The target is a helix-turn-helix domain-containing protein from Flavobacteriaceae: MNISPIYLTECFKKATGKNAQKIIIDYKILYAKTLLHQMDKSVAEVAYALGFNEVANFNQFFKRNLGITATQFRNKEH

The starting design is an antibody Fv: VH: DVQLQESGPSLVKPSQTLSLTCSVTGDSISIDLLSWIRKFPGNRLEYMGFVRDDGKIYYNPSLKSRISITRDTSKNQYYLDLNSVTTEDTATYYCANNPVGYWGQGTLVTVSA VL: DIVLTQSPATLSVTPGNSVSLSCRASQSVINFLHWYQQKSHESPRLLIKYISQSVSGIPSRFSGSGSGTDFTLSINSVETEDFGMYFCQQTLGPPRTFGGGTKLEIK

The predicted pose of the binder on its target:
Amino acid sequence: MNISPIYLTECFKKATGKNAQKIIIDYKILYAKTLLHQMDKSVAEVAYALGFNEVANFNQFFKRNLGITATQFRNKEH
Amino acid sequence: DVQLQESGPSLVKPSQTLSLTCSVTGDSISIDLLSWIRKFPGNRLEYMGFVRDDGKIYYNPSLKSRISITRDTSKNQYYLDLNSVTTEDTATYYCANNPVGYWGQGTLVTVSA
Amino acid sequence: DIVLTQSPATLSVTPGNSVSLSCRASQSVINFLHWYQQKSHESPRLLIKYISQSVSGIPSRFSGSGSGTDFTLSINSVETEDFGMYFCQQTLGPPRTFGGGTKLEIK
């Protein structure tokens, strides 16, 4: 998908309401996992691409949804 | 705060290896991608490669046969070797914590007989 | 390689006026587009990251916009300290690439 998660989030908030928030979270997690599998990006870059200001906040977001941090996910090389 | 400083020779002869060091001072934990980037005469920038915080290395395919990037975490130093240089490798070489952070001041390397 | 084409190559402006600098990508870079300033005898400085995200310490007169392949850096009310080179960079696809730059100079 060629649309950034930040832009998608803004569009859904304007158009569809709170049910879209769950869809957006699921999309963000999938997008994050896809980027983390790529060898050419850092965890920080993935966090910033998704609109997080700090890696720690992104790691907590990722952990809440997948049970481990994005840093741990990448280090396990899944 | 993180500060980066390039060092190495300013003049290298063709066919030799260009070797540069990037010294990192301050909080080295904040280095995400330690990148080497060069600026040719005429303002063209080329991303040469990086070493990521977990030790993974990327080389630009245009340089892959000639480039080596390494690090010594105990010294907070990063190294660039570019083999078999020609006059076309004359450029200002930068290390950077790219894209998030800061660039070193750059070092001009001239390749000339 | 993803090619970034910046236009114009040179932009002459009187301080106080506003300008826009263009960066166009040969394929979509999503939001992986960043802007740098390089003044004479200085290293590049990050101005805007991920199309439009602000960077600490950068004056608010700098802003970014665009999507996909077409991106703009705007400078509202140019100041004399703003003259120099401006580069866009994409970090979506390896290799990471830069545009050819726009020189902002005093009119």

Every structure and binding effect described here comes from computation, and none from experiment. Numbering runs sequentially along each chain; H: marks the heavy chain, L: the light chain, and unprefixed residues are the target's.

The heavy chain lies along the target's M39–S42 loop and reaches R74, A44, E45 and Y48. The light chain also meets that loop, along with L35 and the helical E45, Y48 and A49. Each round mutates the best design so far, called the reference, and is compared with it.

Problem 1. Are H:D32E and H:K56I together a help, a hindrance, or neither?

Solution. A predicted help; both enter the reference. In CDR-H1, H:D32 rests against A44, whereas the longer glutamate lies along S42 and V43 and hydrogen-bonds to the V43 and A44 backbone. In CDR-H2, isoleucine keeps the lysine's M39 contact, plausibly suiting that greasy side chain better. H:L33 gains K41, while H:D54 loses its R74 salt bridge. Neither mutation can take sole credit.

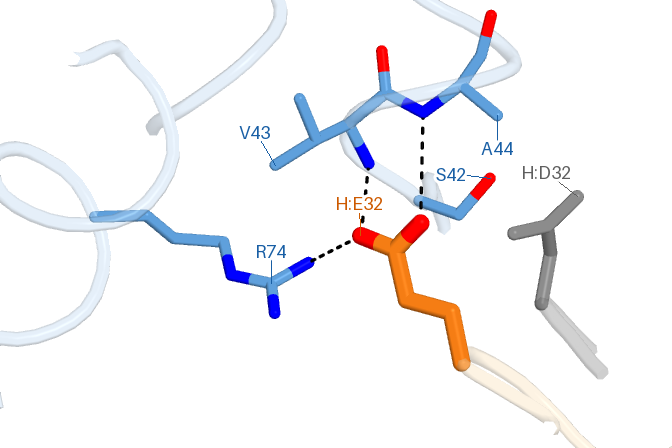
H:D32E beside S42, V43, A44 and R74, with the old side chain gray, the new one orange and target residues blue. Only one of the repeated predictions is pictured each time, with dashes for its possible hydrogen bonds; some don't hold up in repeat predictions, and the text doesn't count them.

Problem 2. Do H:L33I and L:L92R make the binder stick better?

Solution. Yes, predicted binding improves, and both are carried forward. H:I33 touches K41 and S42 as leucine did, and position L:92 in CDR-L3 keeps its backbone hydrogen bond to K41. H:E32 loses its bond to A44. These contacts leave the gain unexplained.

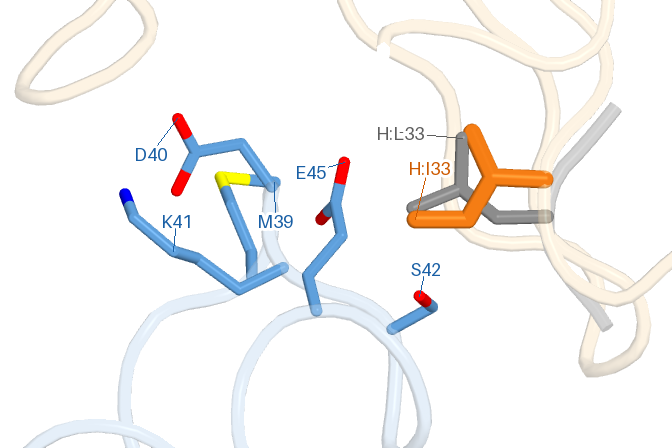
H:L33I with target residues M39 through S42 and E45.

Problem 3. What do H:I57L and L:Y50K do to the interaction?

Solution. They loosen it greatly in the prediction, which yields no trustworthy placement. H:I57 has no lasting target contact, but L:Y50 in CDR-L2 covers Y48 and A49 and hydrogen-bonds to the E45 backbone. Losing its ring is the likelier cause.

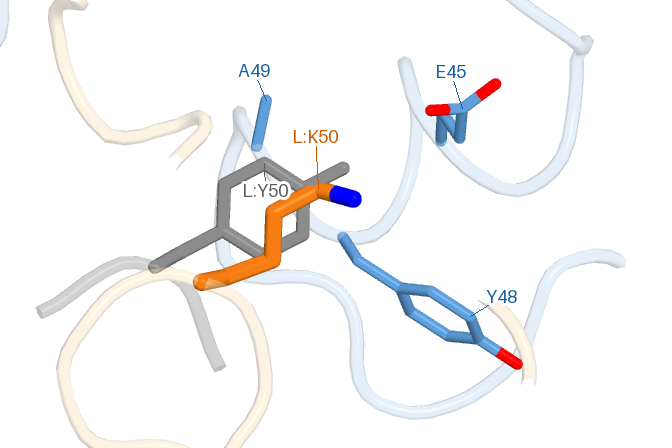
L:Y50K near E45, Y48 and A49.

Problem 4. Would I regret ordering H:F50I with H:N98K?

Solution. Probably; predicted binding is far worse. In CDR-H2, H:F50 spans M39 and D40, while the smaller isoleucine reaches only D40. In CDR-H3, lysine gives up the asparagine's faint E45 contact despite its complementary charge. H:Y58 gains D40 and L:I30 gains Y31, but H:V100 and L:K49 leave Y48, and a salt bridge that H:E32 makes to R74 in the reference disappears.

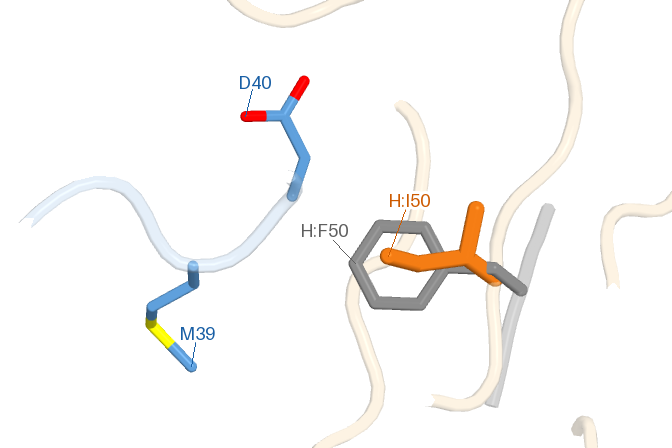
H:F50I beside M39 and D40.

Problem 5. Should H:R52W and L:R92H raise or lower binding relative to the reference?

Solution. Lower it sharply, by prediction, with no reliable pose to inspect. H:R52 in CDR-H2 hydrogen-bonds to the M39 backbone and lies against R74 despite their shared charge; rigid tryptophan may fit poorly there. L:R92 bonds through its backbone, which histidine could in principle also do.

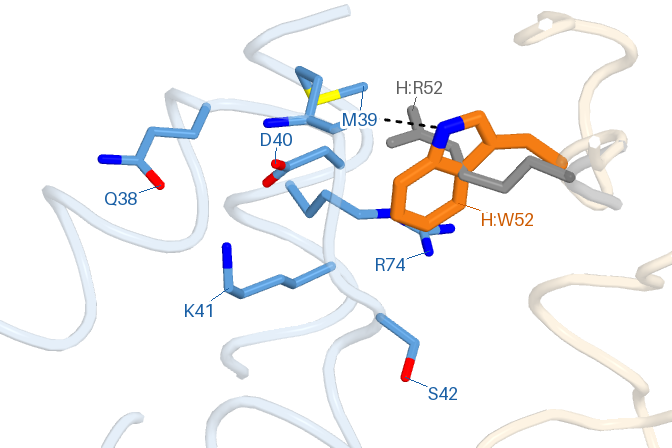
H:R52W with Q38 through S42 and R74.

Problem 6. Are H:N98D and L:K49A likely to be harmful?

Solution. Yes, the predicted harm is large. Framework residue L:K49 leans on Y48, a contact that short alanine loses. H:D98 still only grazes E45, but now brings a negative charge near that acid. Either could outweigh the new contact between H:I33 and D40.

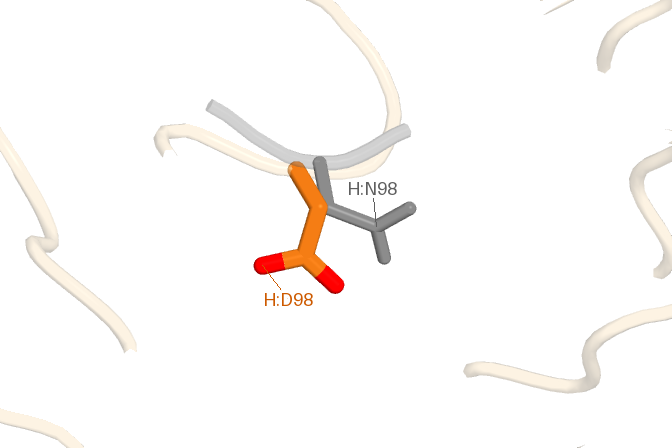
H:N98D, with no target residue close enough to draw.

Problem 7. What is your verdict on H:N98H with H:P99K?

Solution. A hindrance, as modelled. Histidine meets E45 more fully than asparagine, but position H:99 trades E45 for A44. Removing proline may also relax a useful CDR-H3 shape.

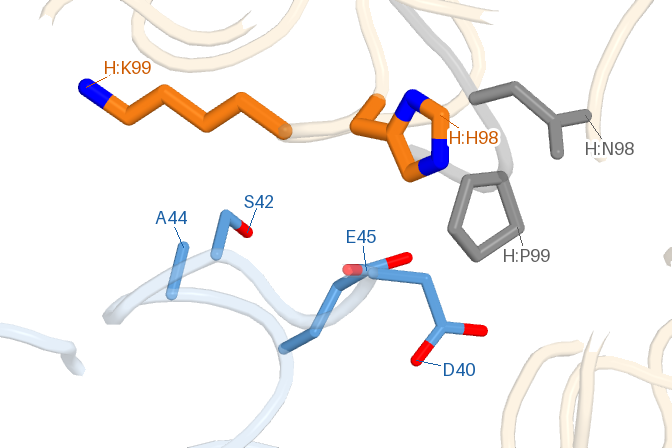
H:P99K and H:N98H near D40, S42, A44 and E45, with the old binder laid onto the new pose.

Problem 8. Would L:N31R and L:R96F strengthen the binder's hold?

Solution. No, computed binding is much worse and the placement uncertain. L:N31 in CDR-L1 hydrogen-bonds to the A49 backbone. L:R96 in CDR-L3 bonds to the D40 backbone and forms a salt bridge with E45. Phenylalanine can do neither of the arginine's jobs, making it a plausible culprit.

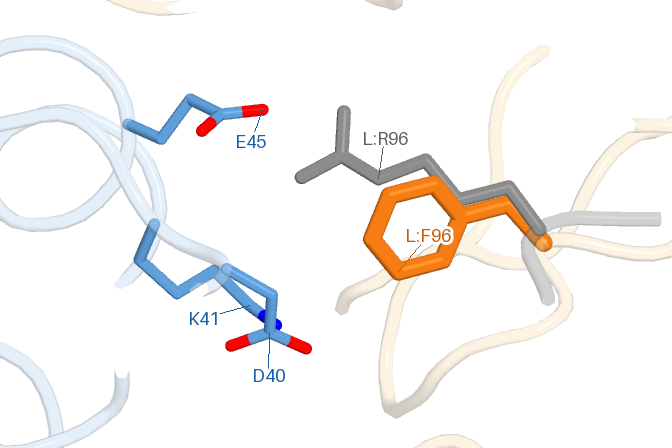
L:R96F beside D40, K41 and E45.

Problem 9. How do H:F50Y and L:N31H affect the interaction?

Solution. They are predicted to loosen it. Histidine keeps the A49 bond and adds S4, I6 and Y31, while L:Q53 also gains I6. Yet tyrosine retains D40 and loses M39, as isoleucine did in round 4. That loss may matter more than the added surface.

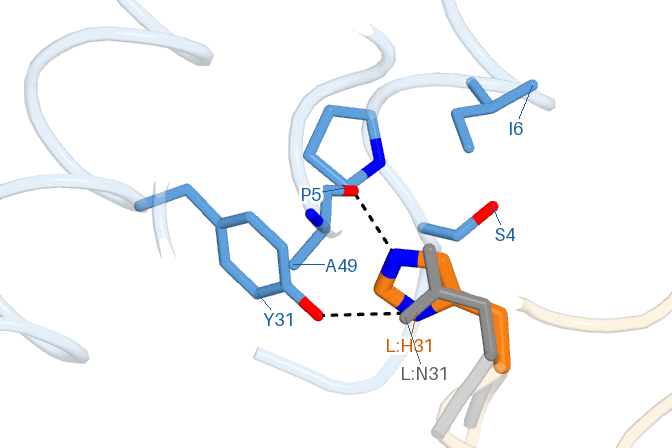
L:N31H with S4, P5, I6, Y31 and A49.

Problem 10. Is L:Y50D with L:Q53W an order I'd regret?

Solution. Probably, since modelled binding drops steeply. Aspartate touches Y48 but loses A49 and the E45 backbone bond. Also in CDR-L2, tryptophan exchanges the glutamine's hydrogen bond to the Y48 backbone for contact with G51. The loop thus seems to lose its polar grip on this helix.

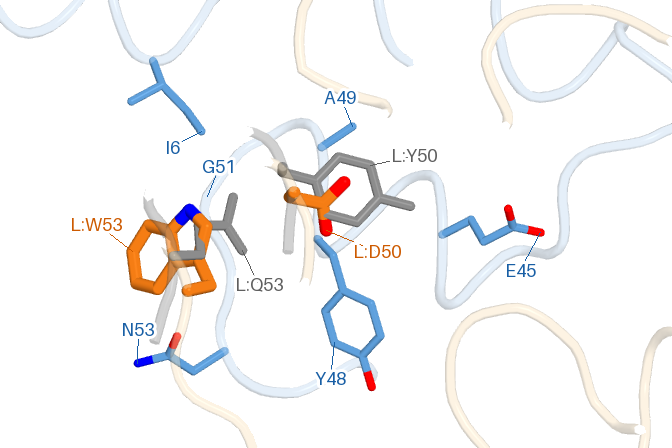
L:Y50D and L:Q53W among I6, E45, Y48, A49, G51 and N53.

Problem 11. Which way would H:R52V and L:F32E be expected to move binding?

Solution. Far down, most likely, and no dependable pose emerges. Valine's side chain cannot make the arginine's M39 bond. L:F32 in CDR-L1 sits against L35, K41 and A49; glutamate might pair with K41 but would poorly suit the nonpolar neighbours.

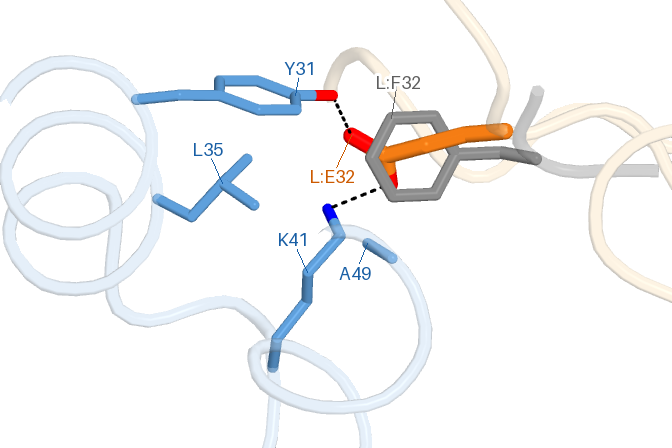
L:F32E near Y31, L35, K41 and A49.

Problem 12. Are L:S28T and L:G93P likely to hurt binding?

Solution. No, they are predicted to be about neutral, and the reference stands. Neither serine nor threonine at L:28 in CDR-L1 engages the target, and proline in CDR-L3 forfeits only the glycine's glancing D40 contact.

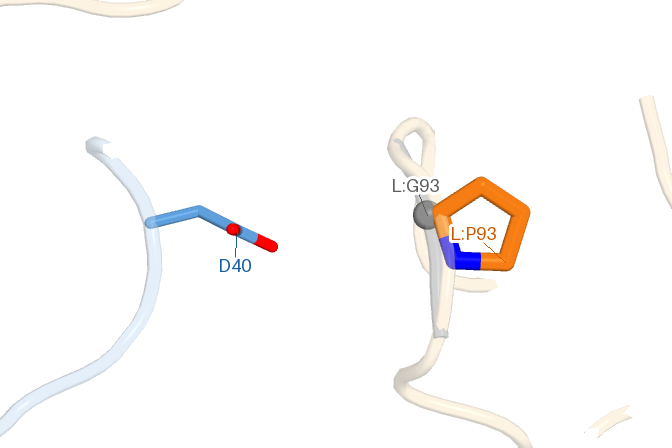
L:G93P beside D40.

Problem 13. Do H:I33T and L:R92K help, hinder, or neither?

Solution. They hinder predicted binding. Smaller, polar threonine loses K41 and just brushes S42, whereas L:K92 preserves the backbone bond to K41. Thinner packing at H:33 is the more evident explanation.

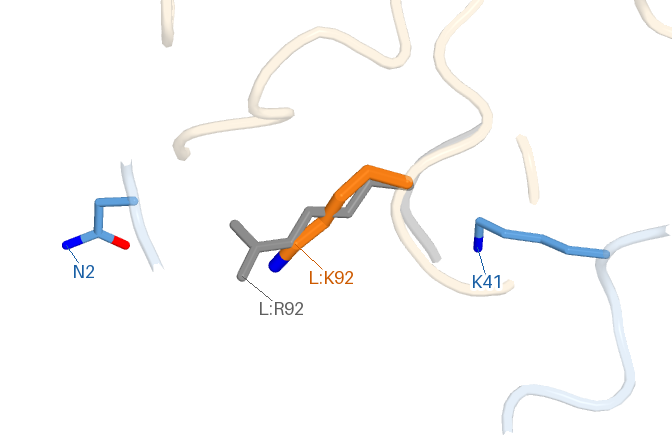
L:R92K with N2 and K41.

Problem 14. Does the binder stick better with H:R52L and L:G93A?

Solution. No, it is expected to bind far worse. Leucine settles against K41 and S42, abandoning M39 and R74. H:E32 shifts to A44, losing its S42 contact, V43 bond and R74 salt bridge. Alanine drops the slight D40 contact, but so did proline harmlessly in round 12, which points toward H:R52L.

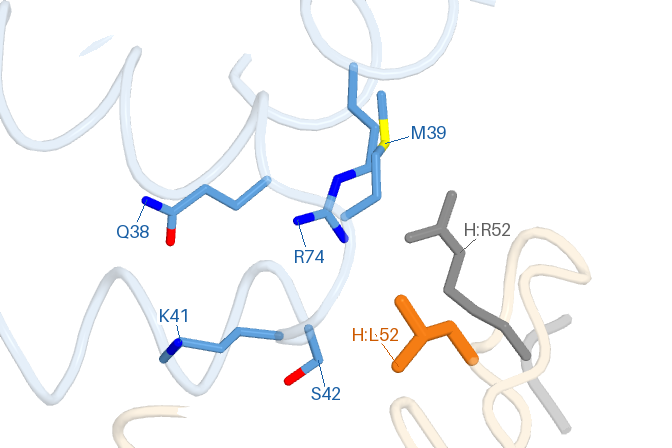
H:R52L with Q38, M39, K41, S42 and R74.

Problem 15. What happens to the interaction with L:K49F and L:Y50W?

Solution. It loosens markedly in the model. Phenylalanine still meets Y48, and tryptophan covers E45, Y48 and A49, but the tyrosine's hydrogen bond to the E45 backbone is gone. Aromatic bulk alone appears insufficient.

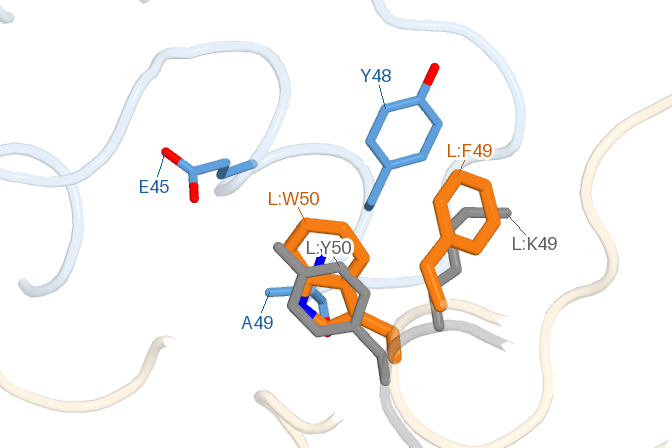
L:Y50W and L:K49F beside E45, Y48 and A49.

Problem 16. Would I be sorry to order H:I56P with L:Y50S?

Solution. Probably; the predicted loss is large. Proline scarcely reaches M39. Serine touches Y48 but loses A49 and the E45 bond, its hydroxyl presumably falling short. New packing by H:R52 on M39, L:N31 on A49 and L:Q53 on Y48 does not compensate.

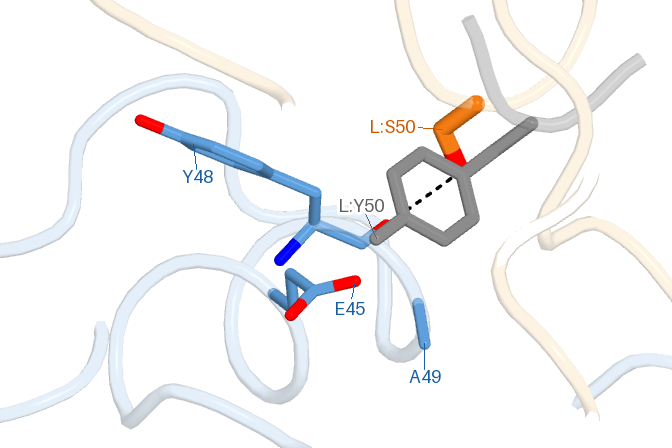
L:Y50S near E45, Y48 and A49.

The best design is the reference from round 2, carrying H:D32E, H:L33I, H:K56I and L:L92R. It has a confidently modelled interface and better predicted binding than the start: VH: DVQLQESGPSLVKPSQTLSLTCSVTGDSISIEILSWIRKFPGNRLEYMGFVRDDGIIYYNPSLKSRISITRDTSKNQYYLDLNSVTTEDTATYYCANNPVGYWGQGTLVTVSA VL: DIVLTQSPATLSVTPGNSVSLSCRASQSVINFLHWYQQKSHESPRLLIKYISQSVSGIPSRFSGSGSGTDFTLSINSVETEDFGMYFCQQTRGPPRTFGGGTKLEIK

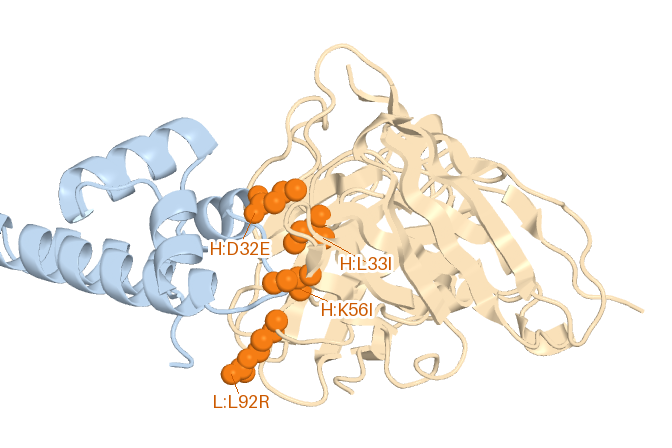
The whole final complex, with the target pale blue, the binder pale orange and side chains that differ from the start as orange spheres.

For this target, the predictions favor backbone hydrogen bonds backed by close packing, though paired mutations make each position's share an inference. Around the M39–S42 loop, they favor glutamate at H:32 reaching V43 and R74, isoleucine at H:33 and H:56, phenylalanine at H:50, and arginine at H:52 despite the nearby R74. L:T91 and L:R92 hold K41 through their backbones, while L:R96 links D40 to E45.

Along the E45–A49 helix, they favor tyrosine at L:50 for both its ring and its hydroxyl, hydrogen-bonding amides at L:31 and L:53, and phenylalanine at L:32, with L:K49, H:P99 and H:V100 completing the packing. They argue against shrinking these contact residues, swapping polar anchors for hydrophobic bulk, or adding charge at H:98 simply because E45 is near.